Q: The target is the bacterial divalent-cation tolerance protein CutA: MDPSFVVYVSVGSEQESLTIARTLVEERLAACVNLLPQIRSVYRWEGKICDEPEYYLIIKTRQSLFGALQERIRALHSYDVPEIIALPIVEGLHAYLEWIKQETAEPT

The starting nanobody, numbered sequentially along its chain, is: QLQLVESGGGLVQAGGSMRLSCAASGSVRAYKRGWHRQAPGKQRELVAAISYLFTYLDDSVKGRFTISRDNTKNTVYLQMNSLKVEDTAVYYCARLWFNYDAADYWGQGTQVTVSS

A model of the two together, with the target as the first chain:
């Protein structure tokens, strides 16, 4: 069993977002990365409410690759502790889920 | 906009110690940061880097330099011990990304001169 995962990552700039997205697909750590051009991130940091524009990556991959994917994103990312969270894809078009499997590296 | 300011450079005799500071302002984000140095007639080279879980030190400075940070001051430090004349350079702080292959938001640099 190796369910498909959707992974969310926030990024501070378009250049960095595109670089990360391209790298993950090229290295077959992800089958697809969607880039949302601008989001607003509202959060508490050191006692203050912060509100910043960011970019958001929606990454499709396999559960077995999440460890390697996470480590690669941490290495590429400019943030000290980047947002990297995953949800399992519980249902999807069968052909699409098989495509994710075909376009990602075999797990180690 | 992120701004990085170095301080702590100067003249020191060989075998001595010095601590450089890199203060960040203009952004609430904690970024990976590191130190490059440029000796006269040489290319700028990465010396040390720090992130939440990892530190990097170039082989030429391992055992002599340490890198650390103080999150409350948003400041990164480079402690340089057992300094050699070969450590003479301008030291630059920068934000690092892309597995340390990309550096930007460079500080103005601080001169370190090690005399024999």
């Amino acid at each position: 069993m190796d369910p498909s995962f959707v992974v969310y990552v926030s990024v501070g700039s378009e250049q960095e977002s595109l670089t990360i997205a391209r790298t993950l697909v090229e290295e077959r750590l992800a089958a697809c990365v969607n880039l949302l051009p601008q989001i607003r991130s509202v959060y508490r940091w050191e006692g203050k409410i912060c509100d910043e524009p960011e970019y958001y990556l929606i990454i499709k991959t396999r559960q077995s690759l999440f460890g390697a994917l996470q480590e690669r994103i941490r290495a590429l990312h400019s943030y000290d502790v980047p947002e990297i969270i995953a949800l399992p894809i519980v249902e999807g078009l069968h052909a699409y889920l098989e495509w994710i499997k075909q376009e990602t590296a075999e797990p180690t | 906009q992120l701004q990085l300011v170095e301080s702590g450079g100067g003249l020191v005799q060989a075998g001595g110690s010095m601590r450089l500071s890199c203060a960040a302002s203009g952004s609430v984000r904690a970024y990976k940061r590191g130190w490059h140095r440029q000796a006269p007639g040489k290319q700028r080279e990465l010396v040390a880097a720090i992130s939440y879980l990892f530190t990097y030190l170039d082989d030429s400075v391992k055992g002599r330099f340490t890198i650390s940070r103080d999150n409350t001051k948003n400041t990164v430090y480079l402690q340089m011990n057992s300094l050699k004349v070969e450590d003479t350079a301008v030291y630059y702080c920068a934000r690092l990304w892309f597995n340390y292959d990309a550096a930007d938001y460079w500080g103005q640099g601080t001169q370190v001169t090690v005399s024999s």

A: All the structures and changes in binding discussed here are computed predictions, not measurements.

Q: The first variant combines R29→K in CDR1 with S51→Y in CDR2. Binder R29 lies against target Y43 and Y79 and forms salt bridges with E52 and E54, while binder S51 grazes target D80. How does binding fare?

A: It is predicted to weaken. No reliable bound structure emerges. Lysine may be a poor substitute for arginine's flat, branched tip, or tyrosine may crowd target D80, but the two effects cannot be separated.

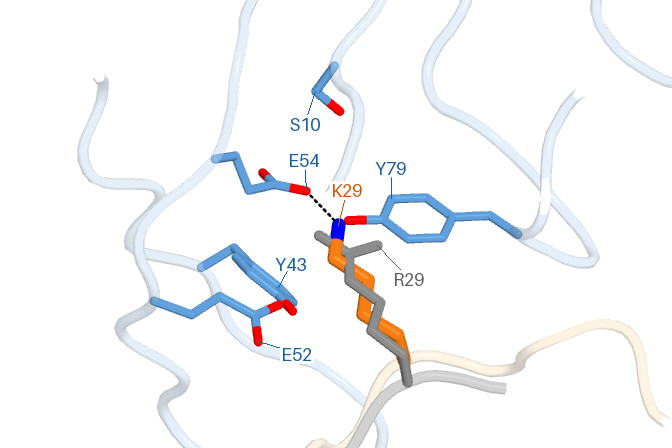
R29→K near target Y43, E52, E54 and Y79, with the old side chain gray, the new one orange and target residues blue. In every panel, a dashed line is a polar contact in that particular model; the text counts only contacts that most of the models share.

Q: Is R29→Y alone likely to hurt, given those same arginine contacts?

A: Yes, modelled binding is worse than for the parent, which is still the starting design. The variant's placement is uncertain. Tyrosine offers a ring to the target's tyrosines, but presumably cannot replace the positive charge beside its two glutamates.

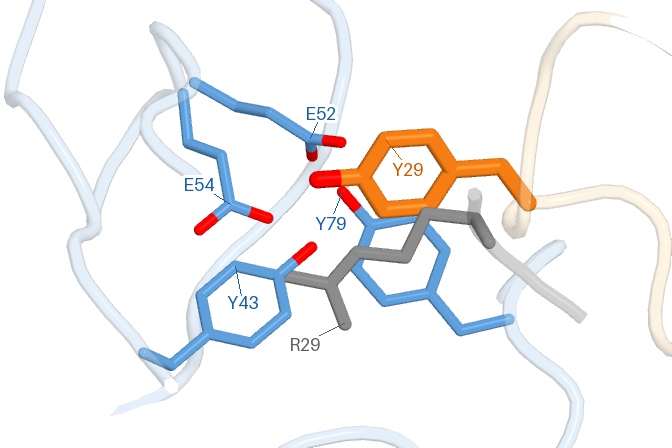
R29→Y, overlaid on the parent's pose, with target Y43, E52, E54 and Y79.

Q: In CDR3, W97 rests on target Q15, E16, T19 and S78. Is W97→N neutral?

A: No, it is predicted to be detrimental. There is no dependable pose to inspect, but a small polar amide probably cannot cover this largely helical patch as a broad ring does.

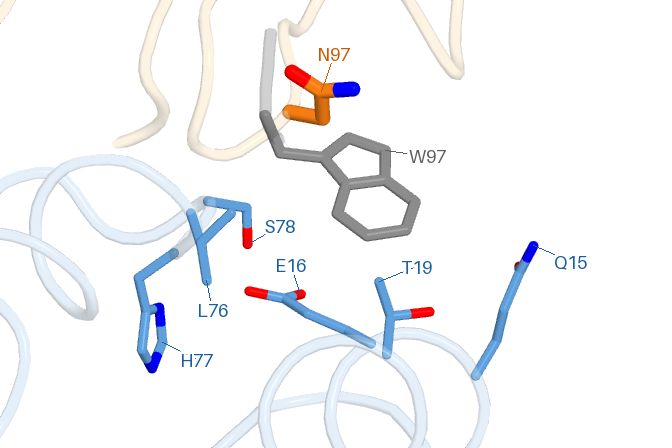
W97→N, overlaid on the parent's pose, with target Q15, E16, T19 and S78.

Q: Binder Y31 leans on target loop residues S78 and Y79. Does Y31→H improve binding?

A: No, computed binding gets worse. The histidine variant has no well-defined position on the target, so the contacts leave the cause open. This alone does not show that tyrosine is required.

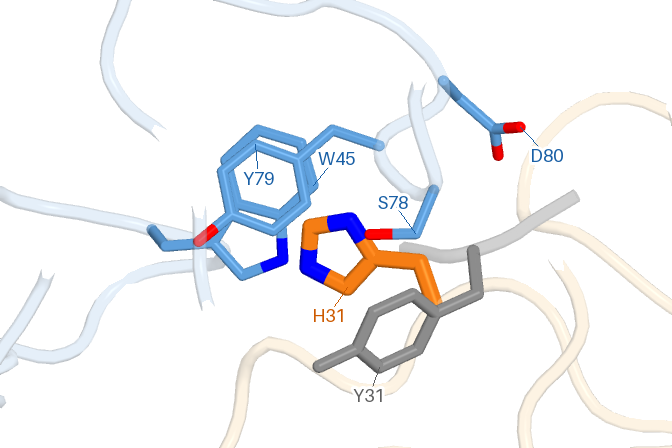
Y31→H beside target S78, Y79 and D80.

Q: Binder F98 touches target T19 and L76, and its backbone hydrogen-bonds to that of L76. What happens with F98→D?

A: Predicted binding stays about level, and the parent is kept. Aspartate gives up the packing but retains the backbone bond, suggesting that the main chain matters more here than the ring.

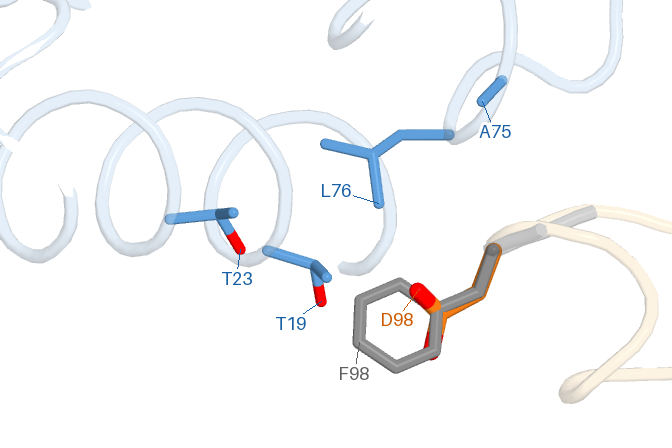
F98→D near target T19 and L76.

Q: How would you characterise F98→A together with N99→D? Next to that same phenylalanine, binder N99 shares a backbone hydrogen bond with target A75.

A: Binding is predicted to improve, and both swaps enter the parent. Both backbone bonds survive, while binder D99 adds a salt bridge to target R72 and packs against A75. Elsewhere, binder K32 now meets target Y79, and binder L53 meets target R74. The new charge pair is a plausible contributor, though neither swap is tested alone.

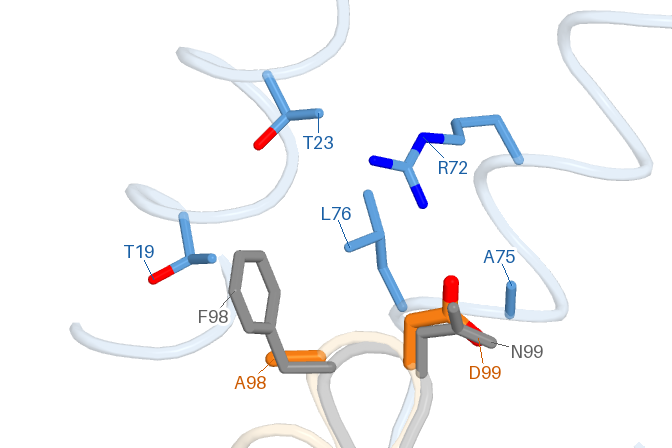
F98→A and N99→D with target T19, R72, A75 and L76.

Q: Binder A30 makes a backbone hydrogen bond with target D80, and binder Y31 lies on target S78 and Y79. Are A30→S and Y31→S together likely to hurt?

A: No, they are expected to help, and both carry forward. Binder S31 hydrogen-bonds to the backbones of target S78 and D80 and to the D80 side chain, while binder S30 only brushes target S78 and Y79. Neighbouring contacts shift too: binder S51 gains a hydrogen bond to target D80, while binder K32 and L53 lose their recently gained packing. Small polar residues may let CDR1 follow this target loop more closely, but the credit belongs to the pair.

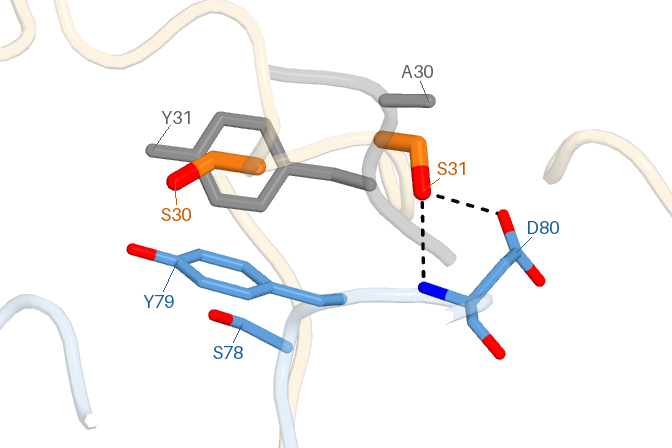
A30→S and Y31→S beside target S78, Y79 and D80.

Q: Is W97→F a neutral change? The binder's tryptophan still covers target Q15, E16, T19 and S78.

A: No, it is predicted to be beneficial, and this variant becomes the parent. Phenylalanine covers the same residues. Since asparagine fares worse here, the patch seems to favor a ring, with the smaller one perhaps fitting more easily. CDR1 also adjusts: S30 now packs against target D80 and hydrogen-bonds to its backbone and side chain, while binder S31 loses its bonds to the target backbone. The gain may therefore not be entirely local.

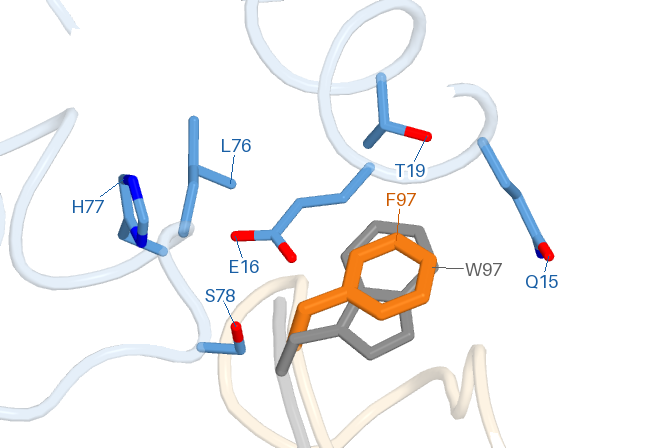
W97→F with target Q15, E16, T19 and S78.

Q: Binder V28 sits against Y43, W45 and C50 on the target's strands. Does V28→G improve binding?

A: No, it is roughly neutral in the predictions, so valine stays. The glycine backbone hydrogen-bonds to target Y43 and W45, which may offset the lost hydrophobic packing.

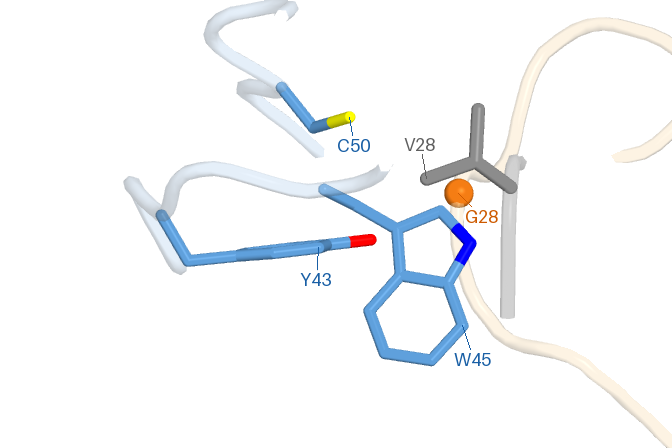
V28→G near target Y43, W45 and C50.

Q: Binder L96 in CDR3 makes only glancing contact with target S78. What happens with L96→V?

A: Predicted binding falls sharply, with no trustworthy pose. So faint a contact does not explain the loss. Valine branches closer to the backbone and might distort the loop between binder R95 and F97, both of which touch the target.

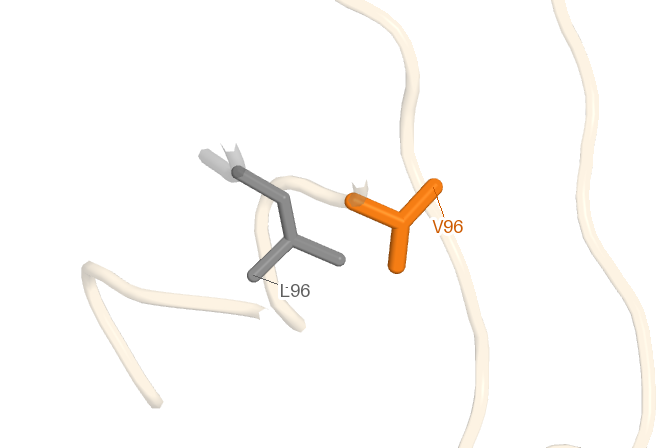
L96→V, with no target residue near enough to be drawn.

Q: What is the outcome of R29→Y in the current parent, where the arginine lies against target Y43 and Y79 and pairs with E54?

A: Modelled binding is severely impaired, and again no clear complex emerges. Tyrosine loses in both backgrounds, which supports the idea that this acidic, aromatic site needs a positive charge as well as a flat surface.

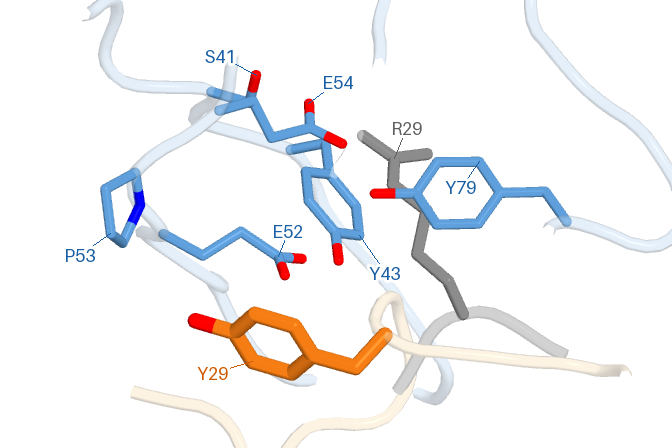
R29→Y, overlaid on the parent's pose, with target Y43, E52, E54 and Y79.

Q: In this parent, binder D99 keeps only its backbone bond to target A75. Is D99→W likely to hurt?

A: Yes, it is predicted to hurt a great deal. Tryptophan preserves that bond and even adds packing on target A75, so the contacts do not account for the drop. Losing a negative charge near target R72 could matter, although the parent no longer shows that salt bridge.

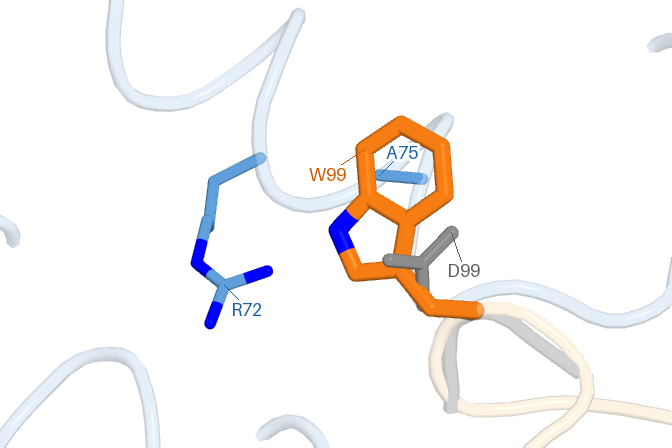
D99→W beside target R72 and A75.

Q: Is V28→S with D101→T neutral? Binder V28 contacts target Y43, W45 and C50, whereas D101 in CDR3 has no consistent partner on the target.

A: No, the pair is predicted to be highly detrimental, and its binding geometry is unresolved. Glycine is tolerated at binder position 28, so lost valine packing seems an incomplete explanation. Serine may suit that spot poorly, or D101 may support the shape of CDR3.

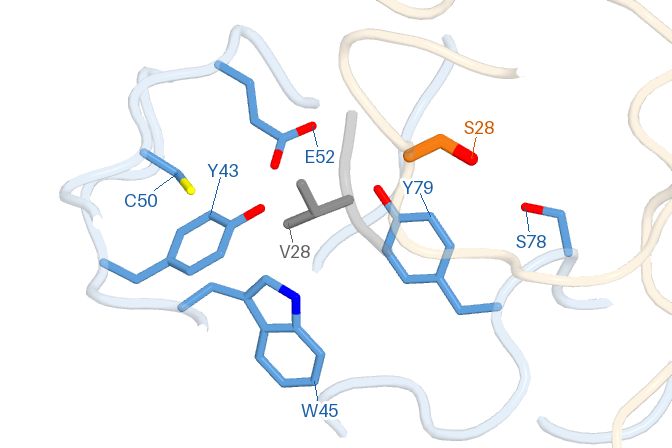
V28→S, overlaid on the parent's pose, with target Y43, W45 and C50.

Q: Binder S31 now just skims target S78, Y79 and D80, and binder S51 skims D80. Does S31→N with S51→P improve binding?

A: No, computed binding becomes much worse. Asparagine keeps the same light contacts, and proline makes no lasting ones. These small differences explain little. Proline restricts the backbone and removes an amide hydrogen, which might disturb CDR2, but asparagine could also be responsible.

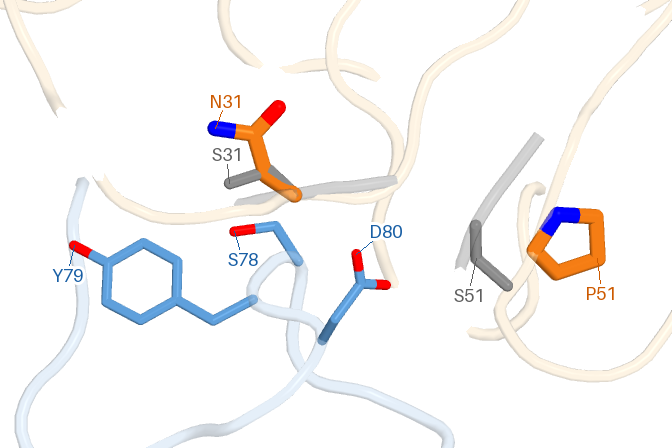
S31→N and S51→P near target S78, Y79 and D80.

Q: What happens with Y105→N? This CDR3 tyrosine lightly touches target G12 and S13.

A: Binding is expected to decrease steeply, and the variant cannot be placed with confidence. With so little direct contact to lose, the ring may matter mainly as support for the binder's own loop.

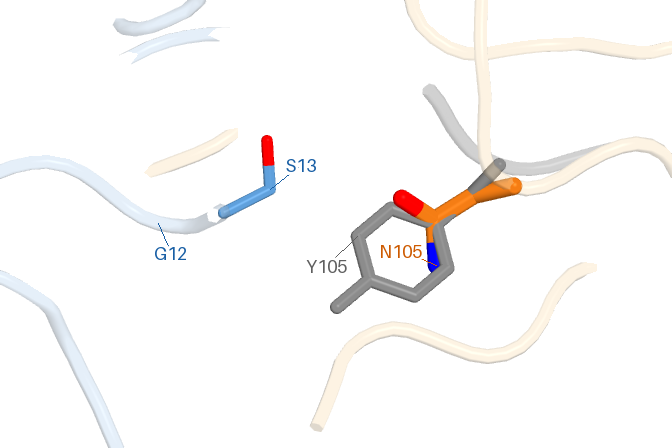
Y105→N, overlaid on the parent's pose, with target G12 and S13.

Q: Binder S27 in CDR1 hydrogen-bonds to target E52. Characterise the effect of S27→D.

A: Predicted binding is greatly impaired. Aspartate packs against target E52 and Y79 and forms hydrogen bonds with both, reaching E52 through its backbone. However, it also brings a negative charge close to target E52 and E54, and binder S30 loses its hold on target D80 as binder S31 regains bonds to the target backbone. Repulsion and this rearrangement probably outweigh the added contacts.

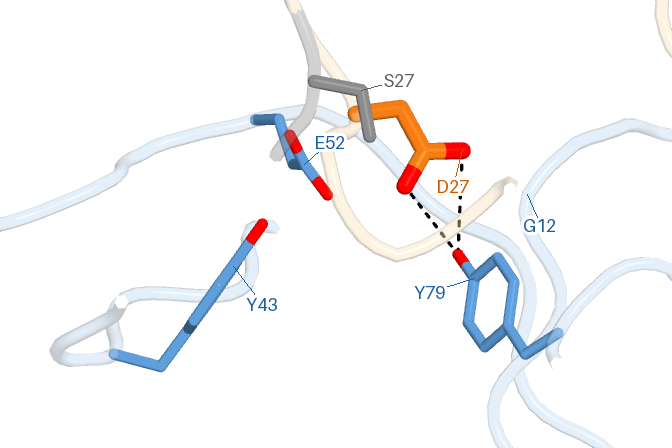
S27→D with target Y43, E52 and Y79.

Q: Binder Y52 lies against target D80 and bonds to it through its backbone. Binder R95 forms a salt bridge with target E16, and both touches and hydrogen-bonds to S78. Is Y52→H with R95→H likely to hurt?

A: Yes, a large loss is predicted, with no convincing bound arrangement. Histidine is shorter than arginine and mostly uncharged, so it would probably lose the bridge to target E16. The swap at binder position 52 may add its own cost.

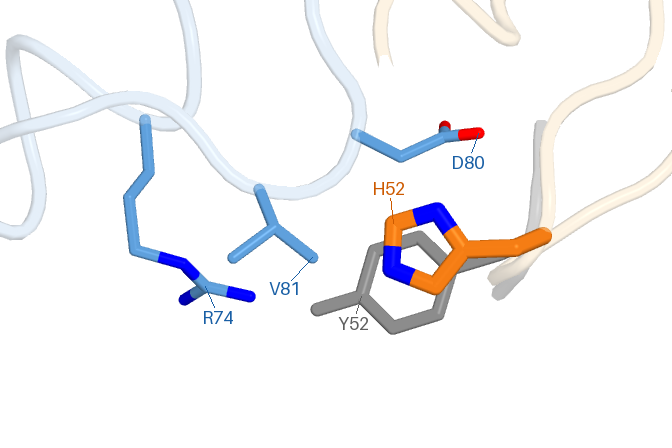
Y52→H, overlaid on the parent's pose, with target R74, D80 and V81.

Q: Is S51→G with A102→N neutral? Binder S51 only grazes target D80, and A102 in CDR3 has no stable contact with the target.

A: No, it is strongly detrimental in the predictions, and the pose is uncertain. The contacts offer no clear cause. Glycine might loosen CDR2, or asparagine might reshape CDR3.

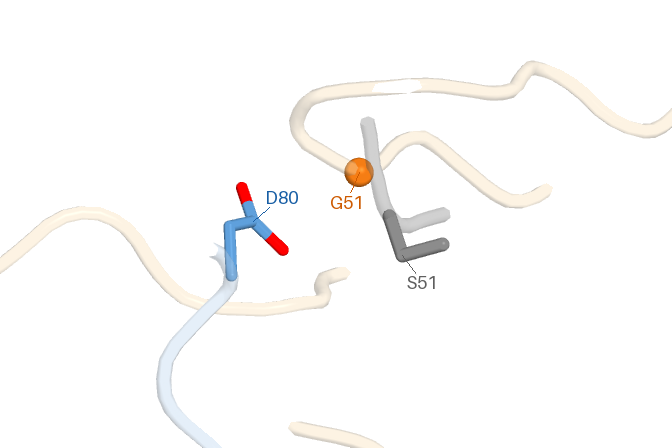
S51→G near target D80.

Q: Binder G26 is at the edge of target E52, while binder S30 nestles against target D80 and hydrogen-bonds to it. Does G26→V with S30→D improve binding?

A: No, modelled binding is far worse, without a settled pose. Aspartate would put like charges together at target D80, and valine could hinder a backbone bend that glycine allows. Either or both may be at fault.

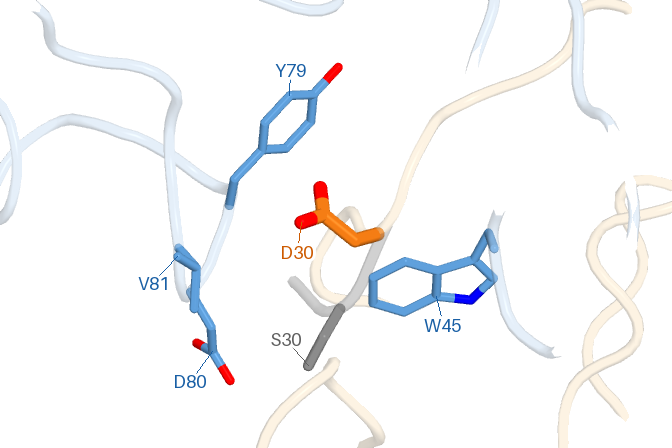
S30→D near target W45, Y79, D80 and V81.

Q: Which design comes out best overall?

A: The one carrying A30→S, Y31→S, W97→F, F98→A and N99→D. It is predicted to bind far better than the starting nanobody, with moderate confidence in its modelled interface.

Its sequence is: QLQLVESGGGLVQAGGSMRLSCAASGSVRSSKRGWHRQAPGKQRELVAAISYLFTYLDDSVKGRFTISRDNTKNTVYLQMNSLKVEDTAVYYCARLFADYDAADYWGQGTQVTVSS

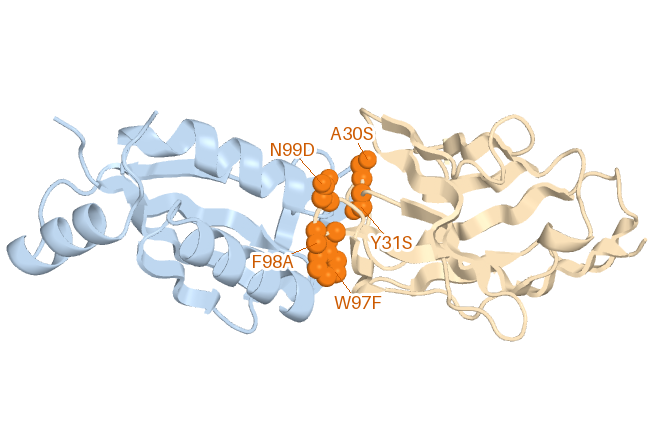
The whole final complex, with the target pale blue, the binder pale orange and side chains that differ from the start as orange spheres.

Q: What does this target want from a binder?

A: Along the target's strands, the predictions favor arginine at binder position 29, lying against target Y43 and nearby Y79 and pairing with E54. They also favor an uncharged hydrogen-bonding residue, binder S27, beside target E52. Binder position 28 accepts valine or glycine.

At the target loop from H77 to D80, they favor serines at binder positions 30 and 31, taken together. Target D80 is held by binder S30, Y52 and framework R69, while binder K32 bonds to the backbone of target R74, A75, H77 and S78. No variant tests that lysine or the framework arginine.

Over the target's helices, they favor phenylalanine at binder position 97, with binder R95 bridging to target E16. Binder positions 98 and 99 attach through their backbones, and alanine with aspartate is the best combination tried.

The predictions argue against a negative charge near target E52 and E54, and possibly near D80, and against tyrosine at binder position 29, asparagine at 97 or tryptophan at 99. They also favor keeping binder L96 and Y105, which hardly touch the target but may hold CDR3 in shape.